Editing a helical minibinder against an Actinomycetota cupredoxin domain

The chemical problem at this site is that charged, polar and nonpolar groups sit side by side on a patchwork of loop, strand and helix. A binder has to displace water from that surface and repay the cost with side chains that match it in shape and charge. The target was a cupredoxin domain-containing protein from Actinomycetota, and the binder was a 71-residue miniprotein. All structures and binding outcomes here were computed, and none was measured.

Target sequence: MRKTALLALTAASLALAGCGGGDDGGDAPAASGGANIEVEAGDLYFDPESLSASAGEVSVTVNNVGAAEHDFVIEELGDEVVVHAEPGETATGTVTLEAGTYTFYCSVPGHRTTMEGTLEVS

Starting binder: SKKAWLRAFPKIKEKEFEKYPNFSKEQRAKLVQILQEIFLKAYKENPGEEDPEKVLEEYVKKYKEEIERNA

Predicted starting complex, target first:
Amino acid sequence: MRKTALLALTAASLALAGCGGGDDGGDAPAASGGANIEVEAGDLYFDPESLSASAGEVSVTVNNVGAAEHDFVIEELGDEVVVHAEPGETATGTVTLEAGTYTFYCSVPGHRTTMEGTLEVS
Amino acid sequence: SKKAWLRAFPKIKEKEFEKYPNFSKEQRAKLVQILQEIFLKAYKENPGEEDPEKVLEEYVKKYKEEIERNA
């Protein structure tokens, strides 16, 4: 007989946290490809200053909790502005990235002094 | 450390806002710009400082008239 019938229904049942049943072990790494990265921008800071993403289409969310506008700019892409966030705004933009090491910063005049970080894409 | 400097900035901002409780939205935005310029100058000129709040207060006092004159 078939043991498969019994298994297939068990594994998927927990999807509301996942897809159905008791999730078996560990992470189900069905996700892949483009990444979502989130960064907090405040009064003259990004947190964290080190970000990681998978190559492909990357969504960048900036949560601006500061009193000034900020943006998220990638230097190696010709200073491409990915996201602009007004004070108190959470904004999202997308960018397509090949594997590599990138520098991100805020291009508002003067802000780069303390608002710069590294994005590793693999 | 940069973290200590960044924790000092909101304290300075609050102190300055208390001096000018009737500032308009535009006046508060201008004050923030001035304070950010002062912060960046103090940060760049004082590497390794262990008491950034004290230094920042001194810079606010020292440069406030100059920045207001140029603003």

Each mutant was made from, and compared with, the best design so far, called the parent. Edits always refer to binder residues.

(1) Q36E+F39N, both in helix 2, was computed to be unfavorable. The edits added a negative charge and swapped an aromatic ring for a small amide. The model could not place either the starting binder or this mutant reliably on the target, so contacts offered no explanation, and the starting design remained the parent.

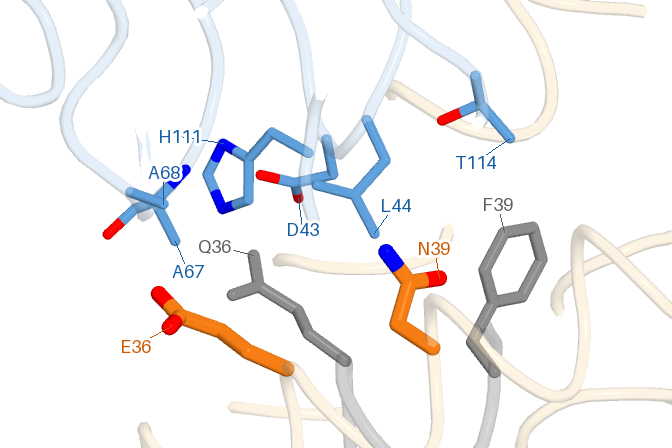
Q36E+F39N with target D43, L44, A67, A68, H111 and T114, showing old side chains in gray, new ones in orange and target residues in blue. In every panel, a dashed line is a polar contact in that particular model; some don't hold up in repeat predictions, and the text doesn't count them.

(2) With K2Y+Y43A, predicted affinity fell. Helix 1 lost a positive charge and helix 2 lost a large aromatic side chain. The binding mode was still uncertain, so the decline could not be traced to either edit.

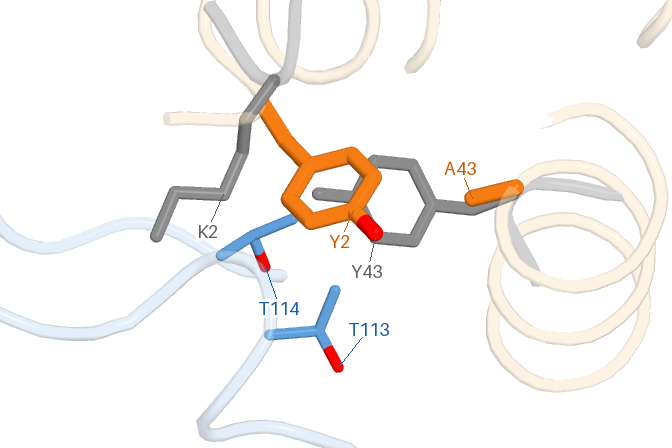
K2Y+Y43A with target T113 and T114, the old binder overlaid on the new pose.

(3) Q36I outperformed the parent in silico. The binder now had a defined pose, with I36 in helix 2 resting against target L44, a loop residue. Burying an isoleucine beside a leucine avoids the cost of stripping water from a glutamine amide, which probably helped the helix settle there. Q36I was carried forward.

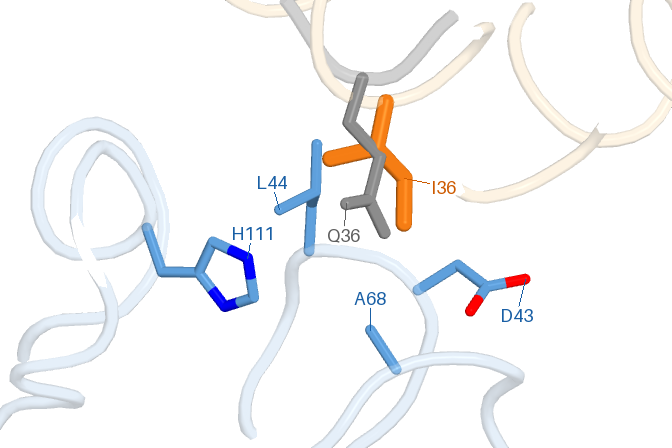
Q36I with target D43, L44, A68 and H111.

(4) L6E+F39L was less likely to bind, by the model. In the parent, L6 in helix 1 lay against target L44 and Y45, and F39 in helix 2 also met L44. The mutant had no dependable pose. A charge in that nonpolar cluster and the loss of a ring were both plausible causes.

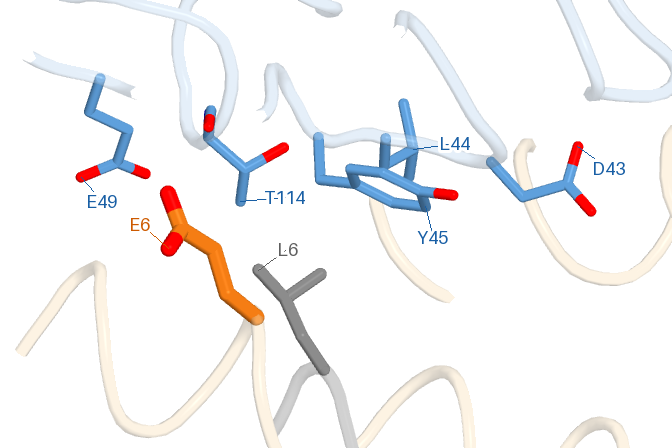
L6E with target D43, L44, Y45, E49 and T114.

(5) For I36V, predicted affinity decreased. The parent's contact between I36 and target L44 gave way to an uncertain pose. Valine keeps isoleucine's branching but is a carbon shorter, which suggested that the position needed reach as well as nonpolar character.

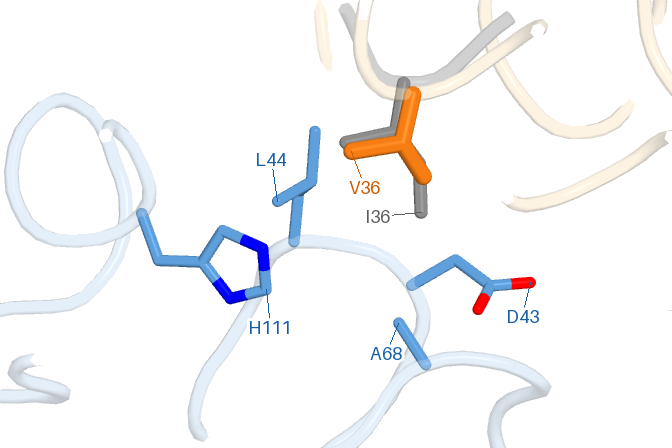
I36V with target D43, L44, A68 and H111.

(6) Q33L+L40I, both in helix 2, was computed to be favorable. Q33 had only grazed target A67, whereas L33 sat against A67 and A68, whose methyl groups suit a nonpolar partner. I40 kept the contacts that L40 had made with target L44 and G110, and binder K44 gained one with target T113. The change at 33 was more visible, but neither edit was tested alone. Both passed into the new parent.

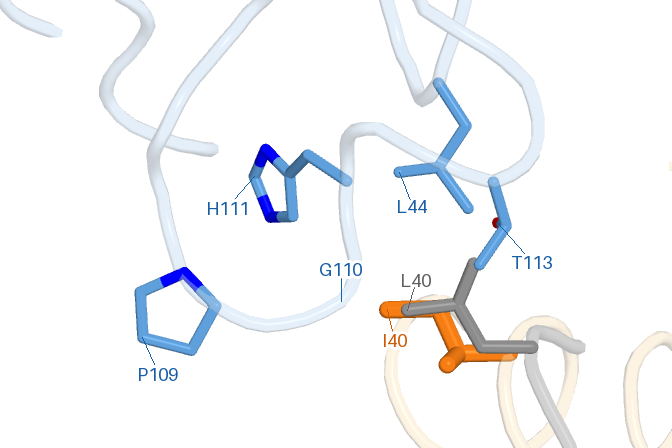
L40I with target L44, P109, G110, H111 and T113.

(7) Under L6W+I36W, predicted affinity fell sharply. L6 had been touching target L44, Y45 and T114, and I36 had been touching target D43 and L44. With tryptophan at both positions, the model no longer found a convincing pose. Either indole may have been too bulky for the space around L44.

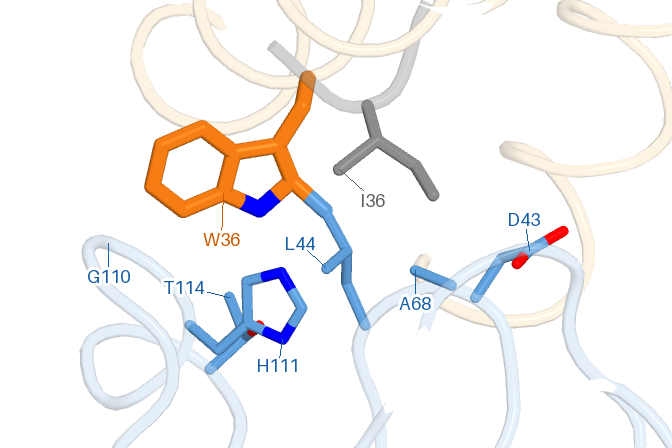
I36W with target D43, L44, A68, G110, H111 and T114.

(8) L6I underperformed in silico. Of the leucine's partners on the target, L44, Y45 and T114, isoleucine retained only T114, and binder K44 lost its contact with target T113. These side chains are isomers, so shape was the likely issue: branching next to the backbone seemed to spoil the fit against L44 and Y45.

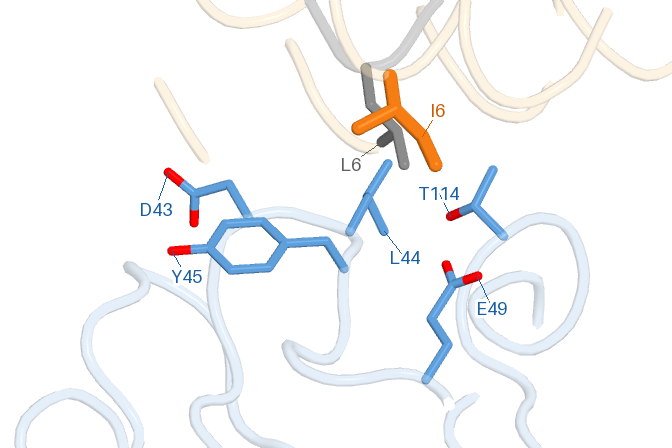
L6I with target D43, L44, Y45, E49 and T114.

(9) L33R+F39Y was computed to be strongly unfavorable. R33 made a hydrogen bond to the backbone of target A67 but gave up the leucine's nonpolar contact with A67 and A68. Y39 met target L44 and T114, as F39 had. Elsewhere, binder I36 came away from target D43, and binder K44 from target T113. The new hydrogen bond apparently could not offset these losses, though the added tyrosine hydroxyl may have carried its own cost.

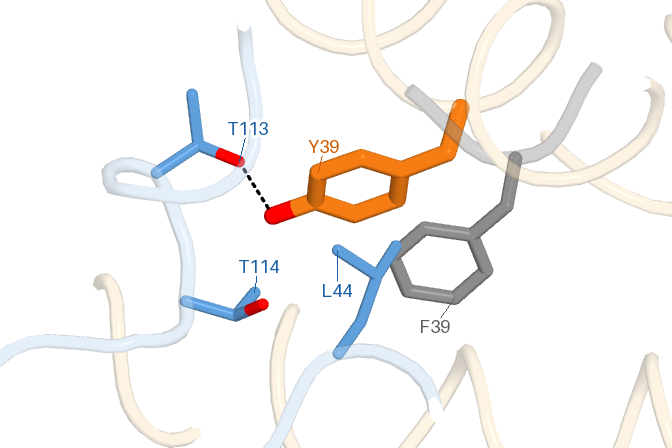
F39Y with target L44, T113 and T114.

(10) With P10E+A29I, predicted affinity rose. Position 10 in helix 1 had no persistent target contact before or after, and position 29 in helix 2 only brushed target A67 as either residue. The contacts therefore did not explain the gain. Removing a proline may have steadied helix 1, but that edit was not isolated. This mutant became the parent.

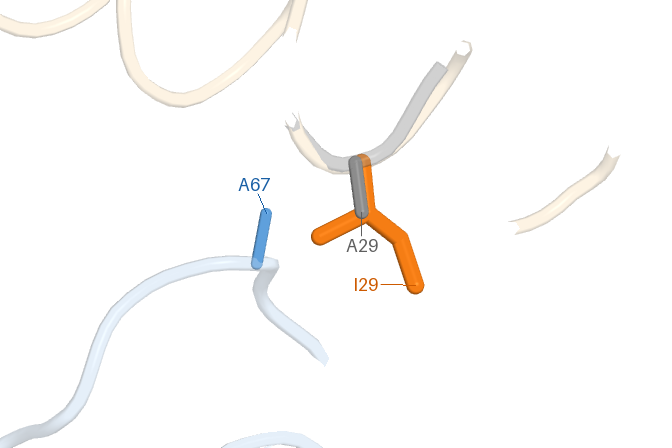
A29I with target A67.

(11) K13R+I36N was much less likely to bind, by the model. In helix 1, R13 preserved the lysine's salt bridge with target D43 and also lay against that residue. N36 still reached target L44 but lost the isoleucine's contact with D43, while binder F9 picked up a contact with L44. Since the salt bridge survived, a polar amide beside L44 was the likelier problem, although the edits were not separated.

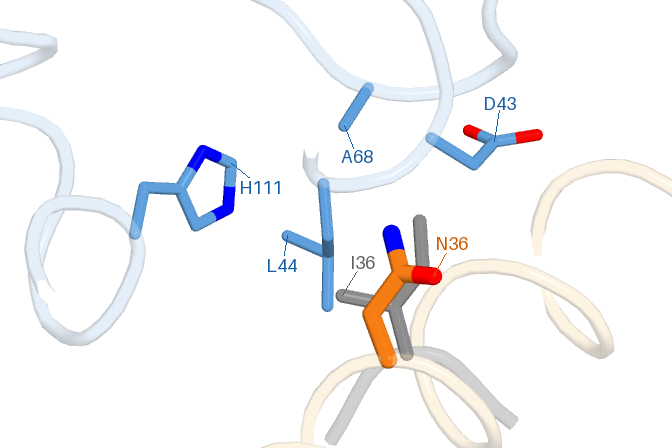
I36N with target D43, L44, A68 and H111.

(12) For F39L, predicted affinity decreased. F39 had spanned target L44 and T114, whereas leucine reached only L44. This edit, earlier paired with L6E, was thus unfavorable on its own in this parent. The broad ring probably served to bridge the target's loop and its helical segment.

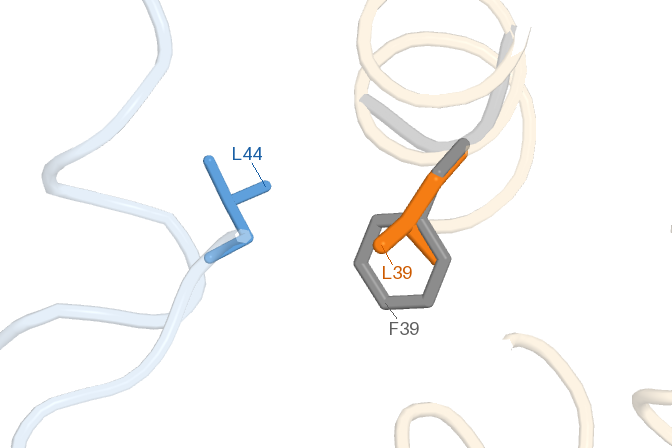
F39L with target L44, the old binder overlaid on the new pose.

(13) K3A left predicted affinity essentially unchanged. Neither lysine nor alanine at this helix 1 position made a lasting contact with the target, consistent with a side chain that contributed little to the interface. The parent kept K3.

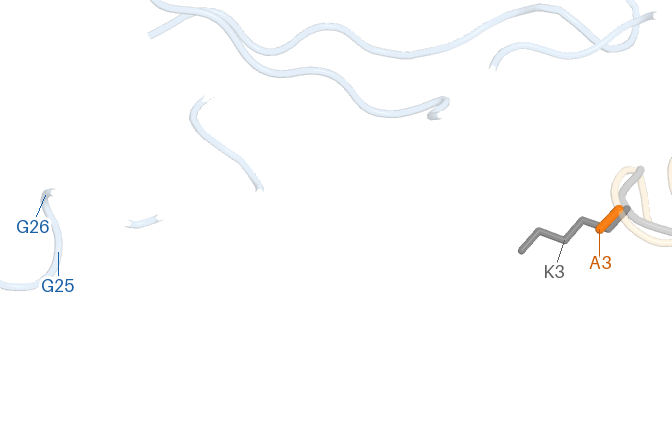
K3A with target G25 and G26.

(14) L6N+I29V underperformed by a wide margin in silico. In this parent L6 rested on target L44, while N6 merely skimmed L44 and Y45. V29, like I29, was only marginally in touch with target A67. Binder K2 also shifted its hydrogen bond from the backbone of target T114 to that of E116. Weaker nonpolar contact at position 6 was the simplest reading, in line with the other replacements of L6, but I29V could have contributed.

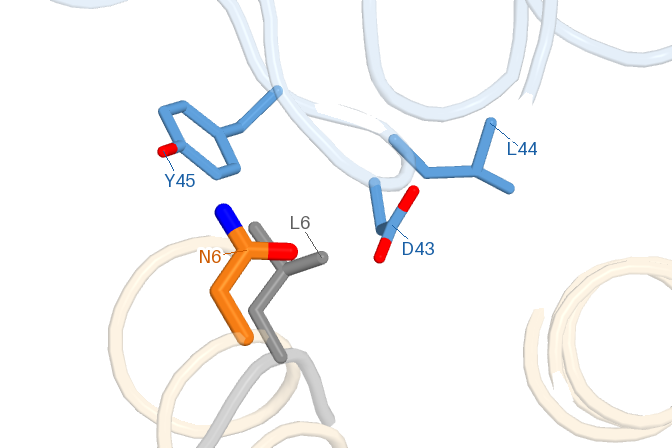
L6N with target D43, L44 and Y45.

(15) With K2E+K3R, predicted affinity fell steeply. K2 had formed a salt bridge with target E49, hydrogen-bonded to the backbone of target T114 and lain against that threonine. E2 kept only the last of these and brought its negative charge close to E49. Position 3 stayed off the interface and had already tolerated alanine, so turning attraction into repulsion at position 2 was the probable cause.

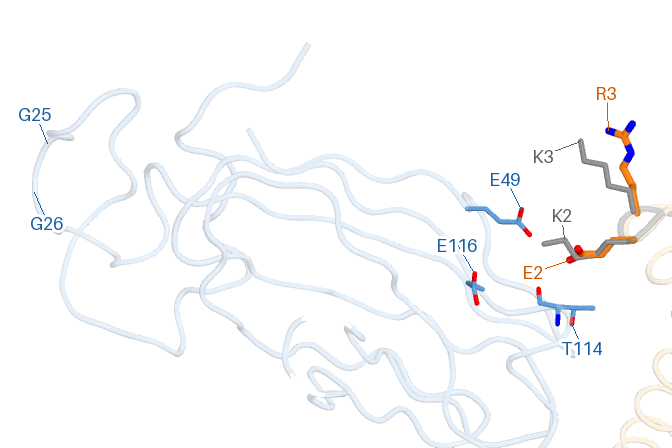
K2E+K3R with target G25, G26, E49, T114 and E116.

(16) For E16Q+K30R, predicted affinity increased. Neither position 16 in helix 1 nor position 30 in helix 2 held a steady target contact, before or after, so direct interactions did not account for the result. Removing a negative charge might have suited this acidic target, or the edits might have acted within the binder. Both were carried forward.

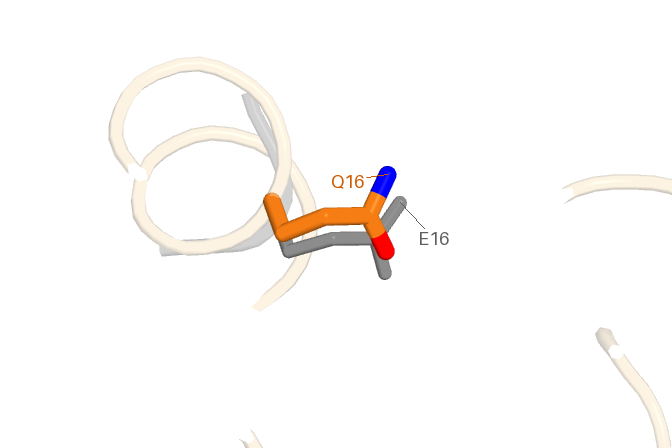
E16Q, with no target residue near enough to be drawn.

(17) I36P+I40V was computed to be highly unfavorable. The parent's I36 had contacted target D43 and L44, and its I40 had contacted L44 and G110, but the mutant could not be placed with confidence. Proline tends to disrupt a helix and valine shortened the side chain at 40, so either could have loosened the grip on L44.

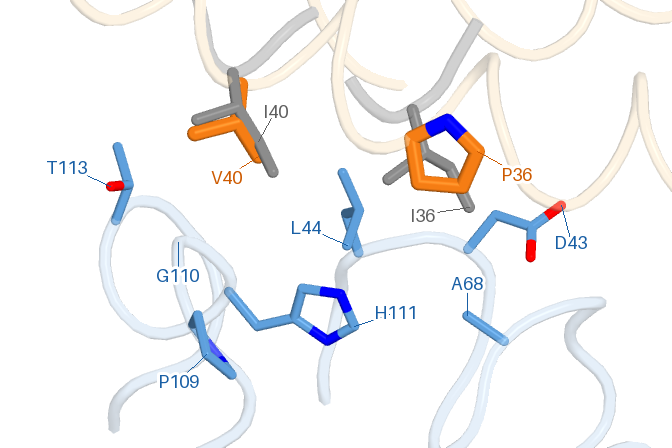
I36P+I40V with target D43, L44, A68, P109, G110, H111 and T113.

(18) I36Y+Y43H was far less likely to bind, by the model. In the parent, I36 sat against target D43 and L44, and Y43, further along helix 2, covered target T113 and T114. The mutant's pose was unreliable. Tyrosine may have crowded position 36, as suspected for tryptophan, while the smaller, more polar histidine may have covered the threonines poorly.

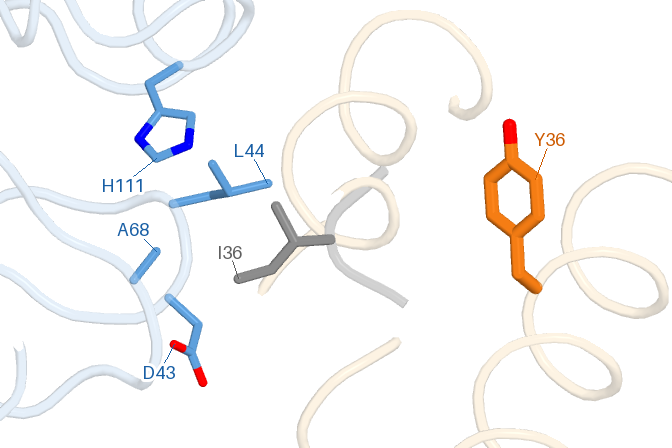
I36Y with target D43, L44, A68 and H111, the mutant overlaid on the earlier design's pose.

The best design overall was mutant 16, which carried P10E+E16Q+A29I+K30R+Q33L+Q36I+L40I. Its predicted affinity was far higher than that of the starting binder, and its interface was modelled with confidence.

Final binder: SKKAWLRAFEKIKEKQFEKYPNFSKEQRIRLVLILIEIFIKAYKENPGEEDPEKVLEEYVKKYKEEIERNA

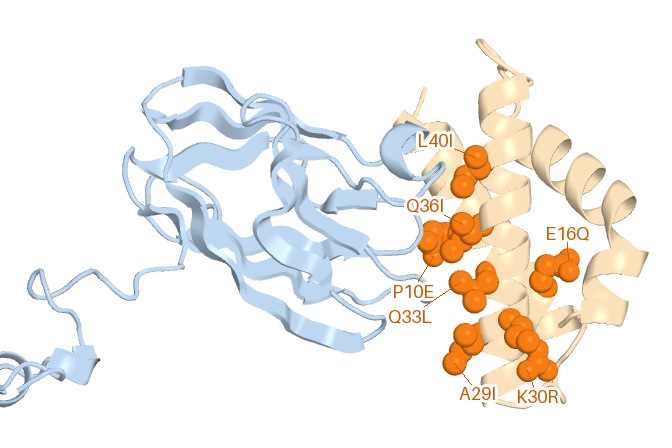
The final complex, with the target in pale blue, the binder in pale orange and side chains that differ from the start as orange spheres.

What the predictions favor for this target is a closely fitted nonpolar cluster around its L44, formed by binder L6, I36, F39 and I40. Single edits supported leucine over isoleucine at 6, isoleucine over glutamine or valine at 36, and phenylalanine over leucine at 39. At 40, both leucine and isoleucine reached target L44 and G110. On one flank, binder V32 met target A67 and L33 met A67 and A68, a patch that appears to suit aliphatic side chains. On the other, binder Y43 laid its ring over target T113 and T114, with K44 against T113.

The predictions also favor positive charges at binder positions 2 and 13, paired with target E49 and D43 respectively. They argue against an acid at 2, a charge at 33, and polar, charged or oversized residues at 6 and 36, as well as proline at 36, although these warnings came from paired edits. Even conservative swaps in the cluster around L44 lowered predicted affinity, so side-chain shape there deserves as much attention as hydrophobicity.